A binder for this site on the TnpV protein from Kocuria had to cover two kinds of surface: helices in which hydrophobic side chains lay among polar ones, and a long loop rich in proline and glutamate. The chemical problem was to bury the hydrophobic groups without leaving nearby charges, amides and backbone atoms short of partners.

Target sequence: MNTYGKTAQQNWMTLAPSAYQQIENPEQHFTMLGQDAMAQVQQLQTQIAGPDPMDEGYLQKVGRLQAAKNQAEEVVRENLLTPPRESWETTEEPEEETDETFQAIQAMHRAALELEDETDRA

Starting binder, a nanobody: QVQLVESGGGLVQAGGSLRLSCAASGFTISGYPVYWYRQAPGKEREWVAAIKGILGITEYADSVKGRFTISRDNAKNTVYLQMNSLKPEDTAVYYCYVKSGGDYWGQGTQVTVSA

The predicted pose of the binder on its target:
Amino acid sequence: MNTYGKTAQQNWMTLAPSAYQQIENPEQHFTMLGQDAMAQVQQLQTQIAGPDPMDEGYLQKVGRLQAAKNQAEEVVRENLLTPPRESWETTEEPEEETDETFQAIQAMHRAALELEDETDRA
Amino acid sequence: QVQLVESGGGLVQAGGSLRLSCAASGFTISGYPVYWYRQAPGKEREWVAAIKGILGITEYADSVKGRFTISRDNAKNTVYLQMNSLKPEDTAVYYCYVKSGGDYWGQGTQVTVSA
């Protein structure tokens, strides 16, 4: 189980113990979730970083890719590695995200879906 | 413009079945965590089931496990909730919810289970 899977398992045990108890095989469940999260971080990092700028130096590229990875990990942690809230009050308002973040997440999921279809057909 | 539209609710007798649909537009639903919630009058909105990740990992609340099945059709950009062996306590408005860096809710579909 990778670090993403271990983090998710701890989050379920702490934040959603009832949902955790209903998972038949927790080790397998969080191993799969961790693998999915790692793949999504790599794809989202690519979408956030975009194509290489002209005249970019080596250290500038390393810094841009690391910043993109940090942003991708934050998104994936919130989306995949955090359990659902067990209940919501009717007066709570939904959070909004920036258009740029939304577009990056959309591009990642579209690319992942296309890759999944090709793999399933092979 | 993200949109979620639930359908398939209605009136059914105890022991009956219904299939709810959550059709997504403005985004590709595959890979997202997609949740069903329900809210009975005077109660908080409670979690029912989830399908998440590209692998389609499913999770269920204790009260519905073994009776409800969540599934996803990526070609139709739709998530389903098959509800079997319905009980009066399943009476609620059922909401589709997607987490995508923000919170996106459908408008809900009424399910009423008569004794």

Positions were numbered sequentially along each chain, without an antibody numbering scheme. All structures and binding effects were computed, and none was measured.

In the starting model, the binder's CDR1 lay mainly along the target helix carrying F102, Q106 and H109, and CDR2 lay against the helix carrying H29, M32, L33 and D36. CDR3 and part of the framework met the target stretch from E78 to E95. This design was the current lead at the outset.

The first step made the replacements T28D/G31N/D103I, and the model suggested lower affinity than before. In CDR1, the binder's T28 had formed a backbone hydrogen bond to target Q106, while G31 had only grazed target Q40 and H109. In CDR3, D103 had rested on target W88 and P94 and hydrogen-bonded to the backbone of E95. The variant had no reliable pose, and the loss could not be assigned to any one replacement.

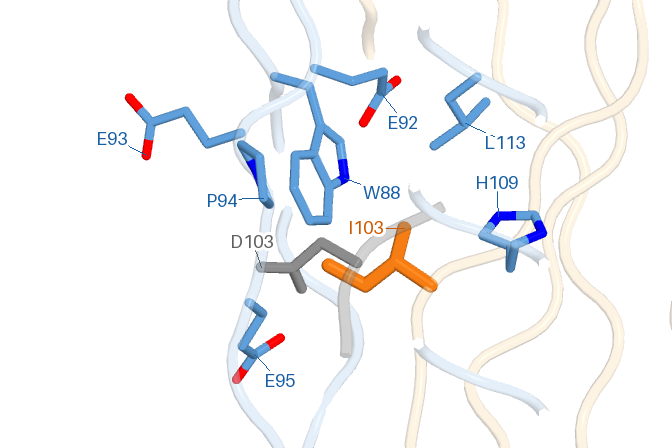
D103I with target W88, P94 and E95 among the residues shown; close-ups have the old side chain in gray, the new one in orange and target residues in blue. Dashes in these pictures mark polar contacts in a single prediction; only those that persist from model to model count as bonds in the text.

G53P was logged next, and predicted affinity worsened. This CDR2 glycine had sat at the edge of contact with target D36, Q40 and L80. No dependable complex emerged, but proline adds bulk and restricts the backbone, either of which might have disturbed the loop.

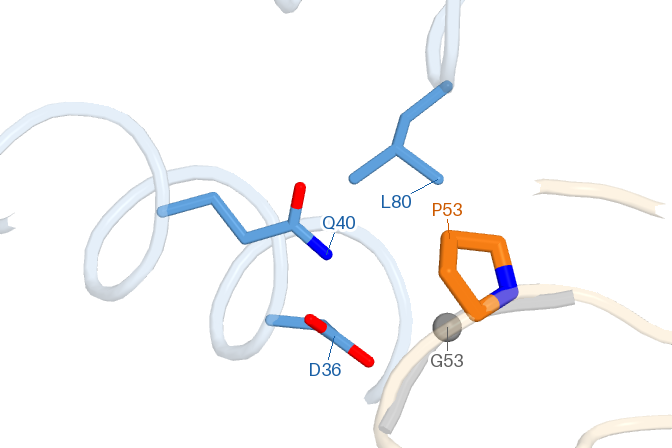
G53P laid onto the earlier pose, with target D36, Q40 and L80.

With P33L, the binder was predicted to be looser than the current lead. The CDR1 proline had rested against target N79, and the leucine variant could not be placed with confidence. A larger hydrocarbon side chain may have been a poor match for this polar neighbor.

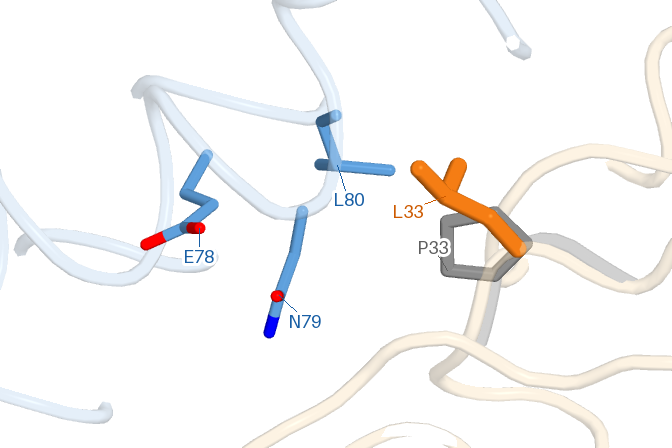
P33L laid onto the earlier pose, with target E78, N79 and L80.

I'd call G102A neutral for predicted binding. The CDR3 glycine had scarcely reached target E95 and E97, whereas alanine lay against E96 and E97, and binder K65 gained a salt bridge to target E24. A methyl group probably had little to gain among glutamates, and it was not kept.

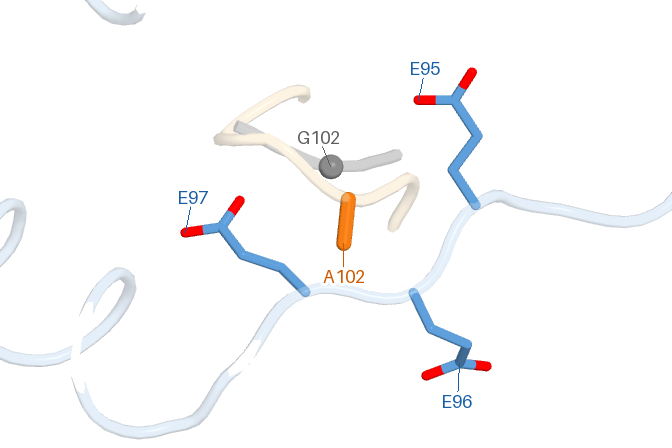
G102A with target E95, E96 and E97.

The entry for D103L was a predicted regression from the current lead. Leucine removed a negative charge close to target E95, which might have seemed helpful, yet the pose became uncertain. As the isoleucine variant had also fared poorly, the binder's aspartate may have suited this polar loop better than a hydrophobic residue did, despite the like charge.

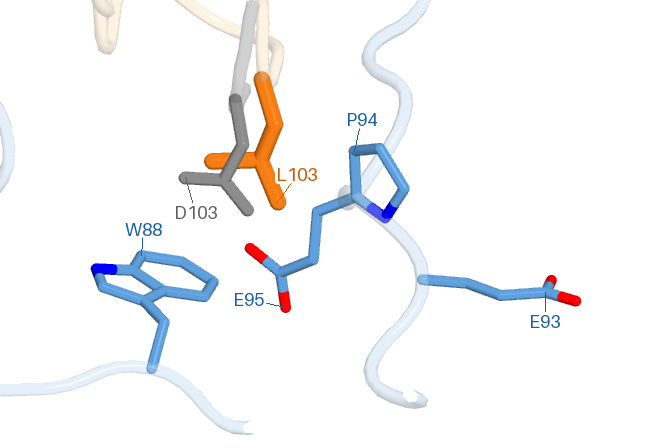
D103L laid onto the earlier pose, with target W88, E93, P94 and E95.

The model suggested that G31L lowered affinity. The CDR1 glycine had made only marginal contact with target Q40 and H109, and leucine gave no trustworthy pose. Light contact did not necessarily mean spare room: the loop may have needed glycine's small size or backbone freedom.

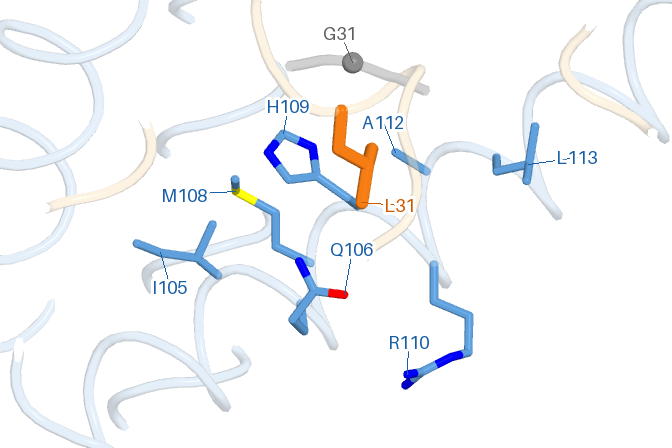
G31L laid onto the earlier pose, with target residues including I105, Q106, H109 and L113.

For L55F, the log showed improved predicted affinity. The CDR2 leucine had packed against target M32 and made a backbone hydrogen bond to D36. Phenylalanine kept both and also lay against target Q35 and D36, so the broad ring plausibly covered more of the helix face. This variant became the current lead.

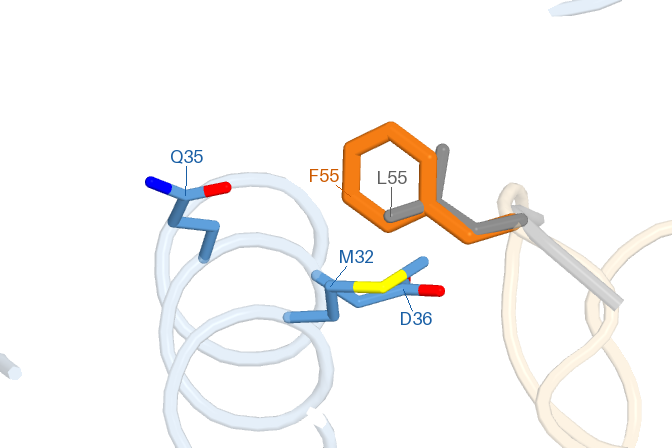
L55F with target M32, Q35 and D36.

S100A was likely to bind more tightly than the current lead, by prediction, and was carried forward. The CDR3 serine had brushed target N79, E97, F102 and I105, while alanine held no steady contact. Elsewhere, binder I54 and K65 gained packing on target Q40 and E24, and binder S30 and E44 lost theirs on target L113 and S87. The local contacts did not explain the gain, though an effect on loop shape was possible.

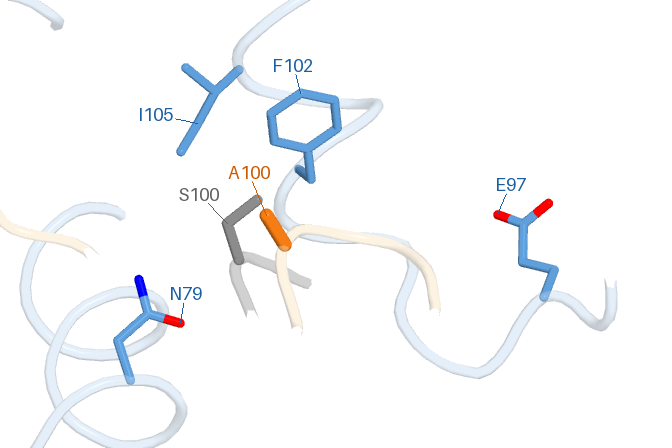
S100A with target N79, E97, F102 and I105.

I'd count K52F/F55H/T58Q, all in CDR2, as a loss for predicted binding. Binder position 52 exchanged contact with target L80 for W12 and H29, keeping L33. Histidine at 55 hydrogen-bonded to target D36 but no longer covered Q35, and glutamine at 58 lost threonine's faint touch on target H29. Binder I54 and K65 also lost their recently gained packing. No single cause could be separated out.

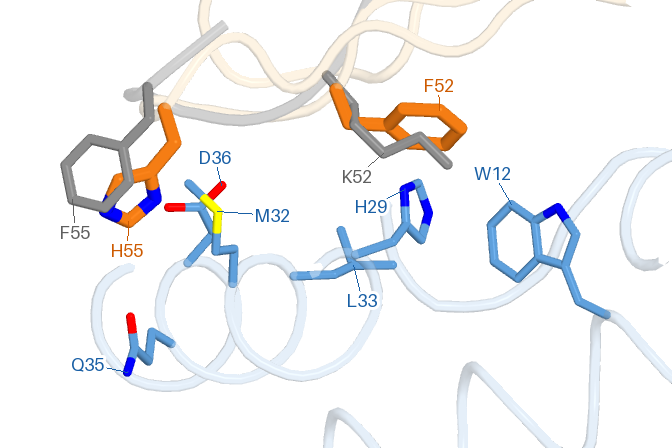
K52F and F55H, with the old binder laid onto the new pose, beside target W12, H29, M32, L33, Q35 and D36.

P33K/G53K/G101E was entered as a large predicted regression. It put long, charged side chains at three compact binder positions: 33 against target N79, 53 near D36, Q40 and L80, and 101 near E97. Crowding or charge repulsion could have contributed, but without a credible pose these remained guesses.

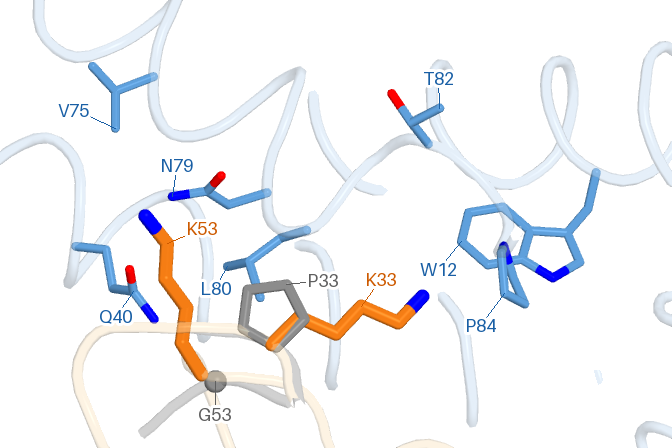
G53K and P33K laid onto the earlier pose, with target residues including W12, Q40, N79 and L80.

The model suggested that G101N left affinity far lower than before. The CDR3 glycine had hardly touched target E97, and asparagine packed against both E97 and F102. Binder E59 gained a hydrogen bond to target W12, while binder I54 lost contact with target Q40. These changes did not account for so large a drop, although the loop might have been strained.

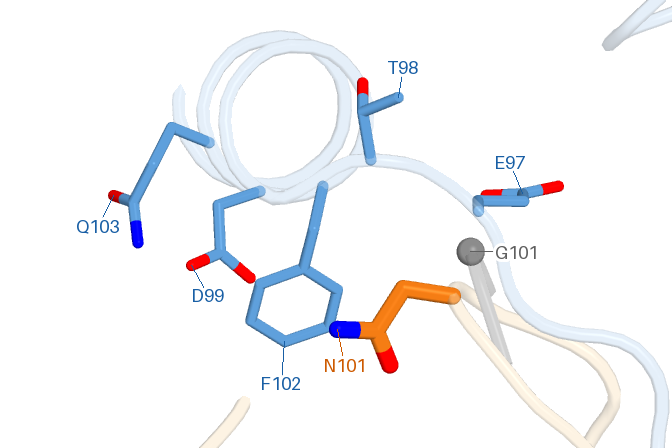
G101N with target E97, T98, D99, F102 and Q103.

I57H was logged with much worse predicted affinity. The CDR2 isoleucine had sat on target M32 and L33, a hydrophobic pair well suited to a branched hydrocarbon. The histidine variant had no settled pose, and its flat, polar ring was presumably a poor substitute on that patch.

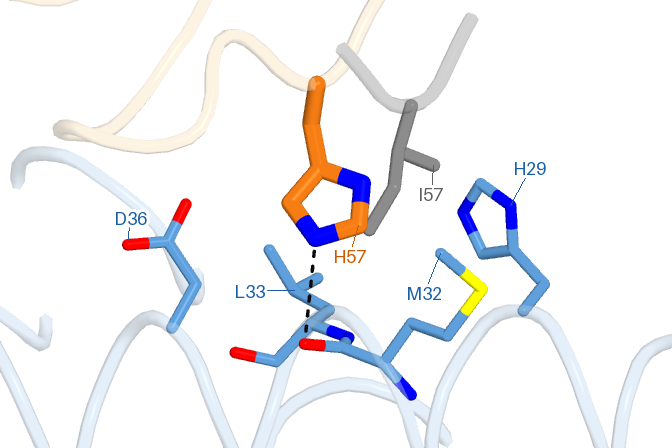
I57H with target H29, M32, L33 and D36.

With P33Q/K52I/I54L, the binder was predicted to be far tighter, and it became the current lead. Where the binder's proline had only rested on target N79, glutamine packed against W12 and L80 and hydrogen-bonded to the backbone of N79, L80 and T82. Isoleucine at binder position 52 gave up lysine's packing on target L33 and L80 for glancing contacts. Leucine at 54 kept the backbone bond to target D36 and the contact with Q40, and added A112.

Elsewhere, binder T28, S30 and W47 gained packing on target H109, L113 and Q22, respectively, while framework Y37 and E44 lost hydrogen bonds to the target loop. Glutamine's amide could satisfy backbone groups as leucine could not, which made it an attractive explanation, but none of these replacements was tested alone.

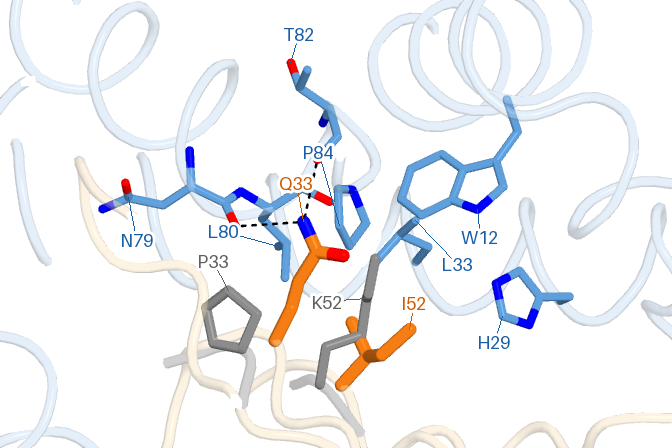
P33Q and K52I with target W12, H29, L33, N79, L80, T82 and P84.

I'd rate E59N as neutral for predicted binding. The CDR2 glutamate had packed on target I23 and H29 and hydrogen-bonded to H29, whereas the shorter asparagine retained only I23. That bond therefore seemed dispensable, but the current lead kept its glutamate.

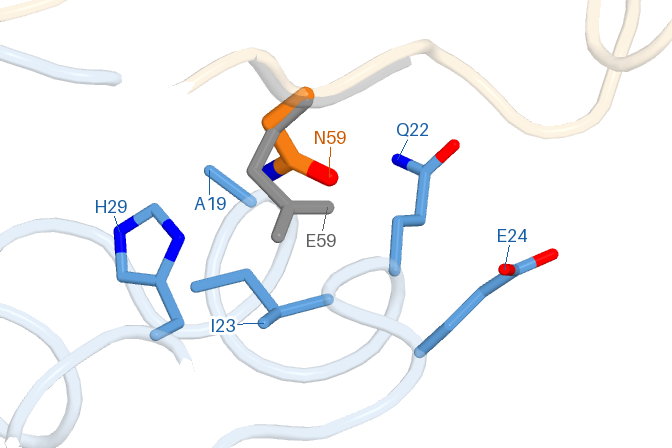
E59N with target A19, Q22, I23, E24 and H29.

The entry for G53D showed a steep predicted regression. The binder's glycine still lay close to target D36, Q40 and L80, and the variant yielded no reliable pose. Repulsion from target D36 was possible, but variants carrying proline or lysine here had also lost ground, so limited space or a need for glycine's backbone geometry fitted better.

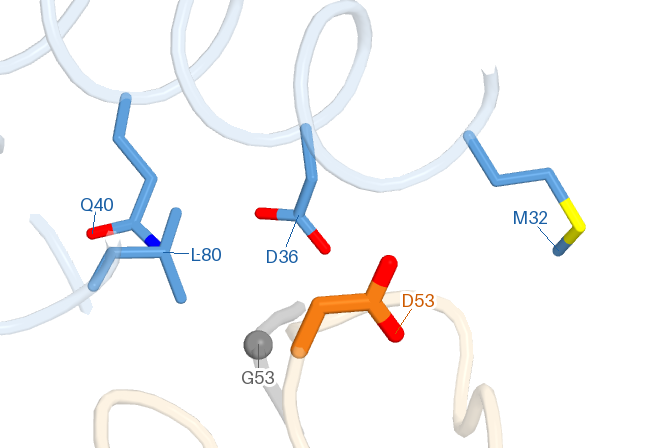
G53D laid onto the earlier pose, with target M32, D36, Q40 and L80.

The model suggested that G101S left affinity where it was. In the current lead, this CDR3 glycine made a backbone hydrogen bond to target N79, and serine traded it for packing on E97. Set beside the asparagine result, obtained on an earlier lead, this suggested room for a small side chain only. Serine was not adopted.

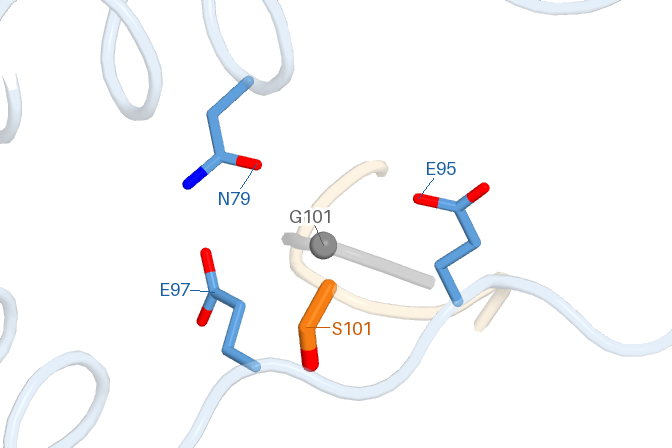
G101S with target N79, E95 and E97.

A100P was logged, and predicted affinity fell sharply. The CDR3 alanine had just skimmed target N79 and E97, and proline packed against F102. Binder Q33, Y37 and E44 gained contacts, but binder T28 and S30 lost their backbone hydrogen bonds to target Q106 and H109, and S30 came away from L113. The rigid residue may have shifted the binder enough to loosen CDR1 from its helix.

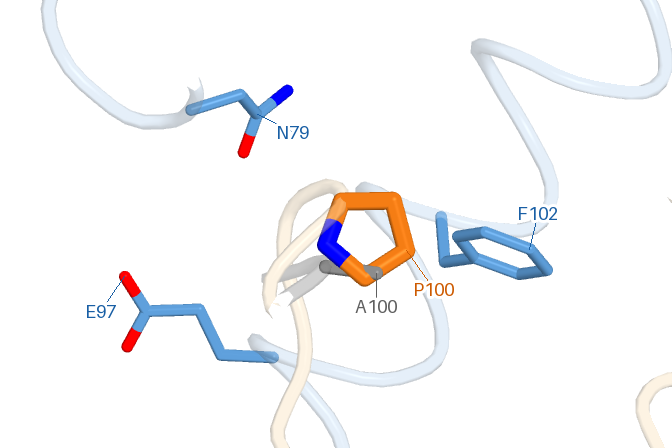
A100P with target N79, E97 and F102.

G26R was predicted to bind on a par with the current lead and was not retained. The CDR1 glycine had been at the fringe of target F102, and arginine found no lasting partner, probably because it faced solvent. Binder Y32 gained contact with target N79, while binder F27 and K99 lost packing on target F102 and P84.

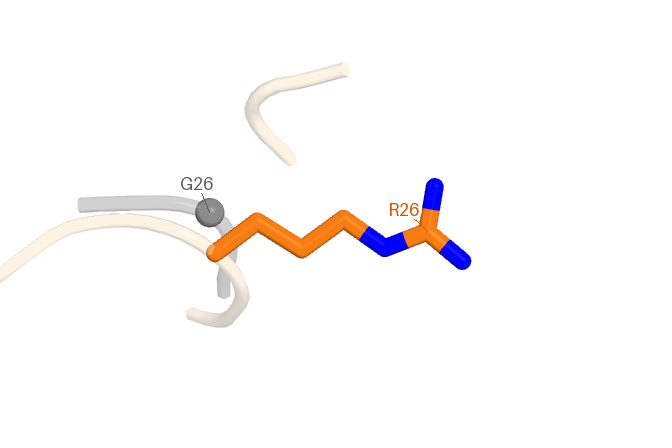
G26R, with no target residue close enough to be drawn.

The best design overall carried P33Q/K52I/I54L/L55F/S100A. It was predicted to bind far better than the starting nanobody, and its interface was modelled with confidence.

Final sequence: QVQLVESGGGLVQAGGSLRLSCAASGFTISGYQVYWYRQAPGKEREWVAAIIGLFGITEYADSVKGRFTISRDNAKNTVYLQMNSLKPEDTAVYYCYVKAGGDYWGQGTQVTVSA

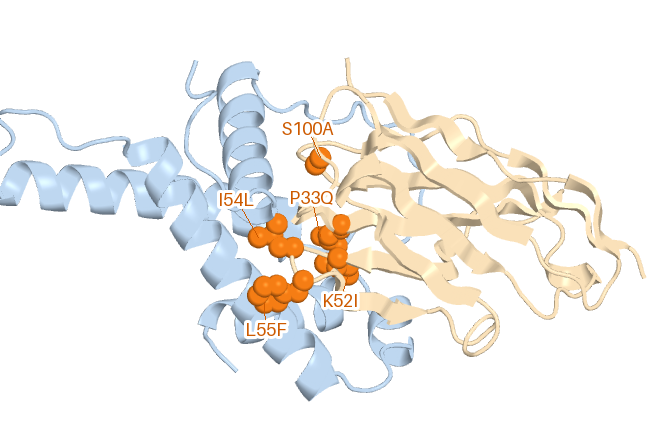
The whole final complex, with the target in pale blue, the binder in pale orange and side chains that differ from the start as orange spheres.

The predictions favored hydrophobic CDR2 side chains against the target helix from H29 to Q40: phenylalanine at binder position 55 over Q35 and D36, and isoleucine at 57 over M32 and L33. They also favored, as a set, glutamine at binder position 33 to meet the target backbone at N79, L80 and T82, with isoleucine at 52 and leucine at 54. In CDR3, they preferred alanine at 100, glycine or serine at 101, and aspartate at 103, which in the final model formed a salt bridge with target R85 and packed on W88.

The modelled interface also rested on CDR1 hydrogen bonds to target Q106 and H109, binder K99 pairing with target E78, and binder Y97 and W105 covering target W88, though these were not tested individually. Binder positions 26, 59 and 102 tolerated the replacements tried without predicted gain. The predictions argued against replacing the binder's glycines at 31 and 53, and against leucine at 33, histidine at 57, proline at 100, asparagine at 101 and hydrophobic residues at 103.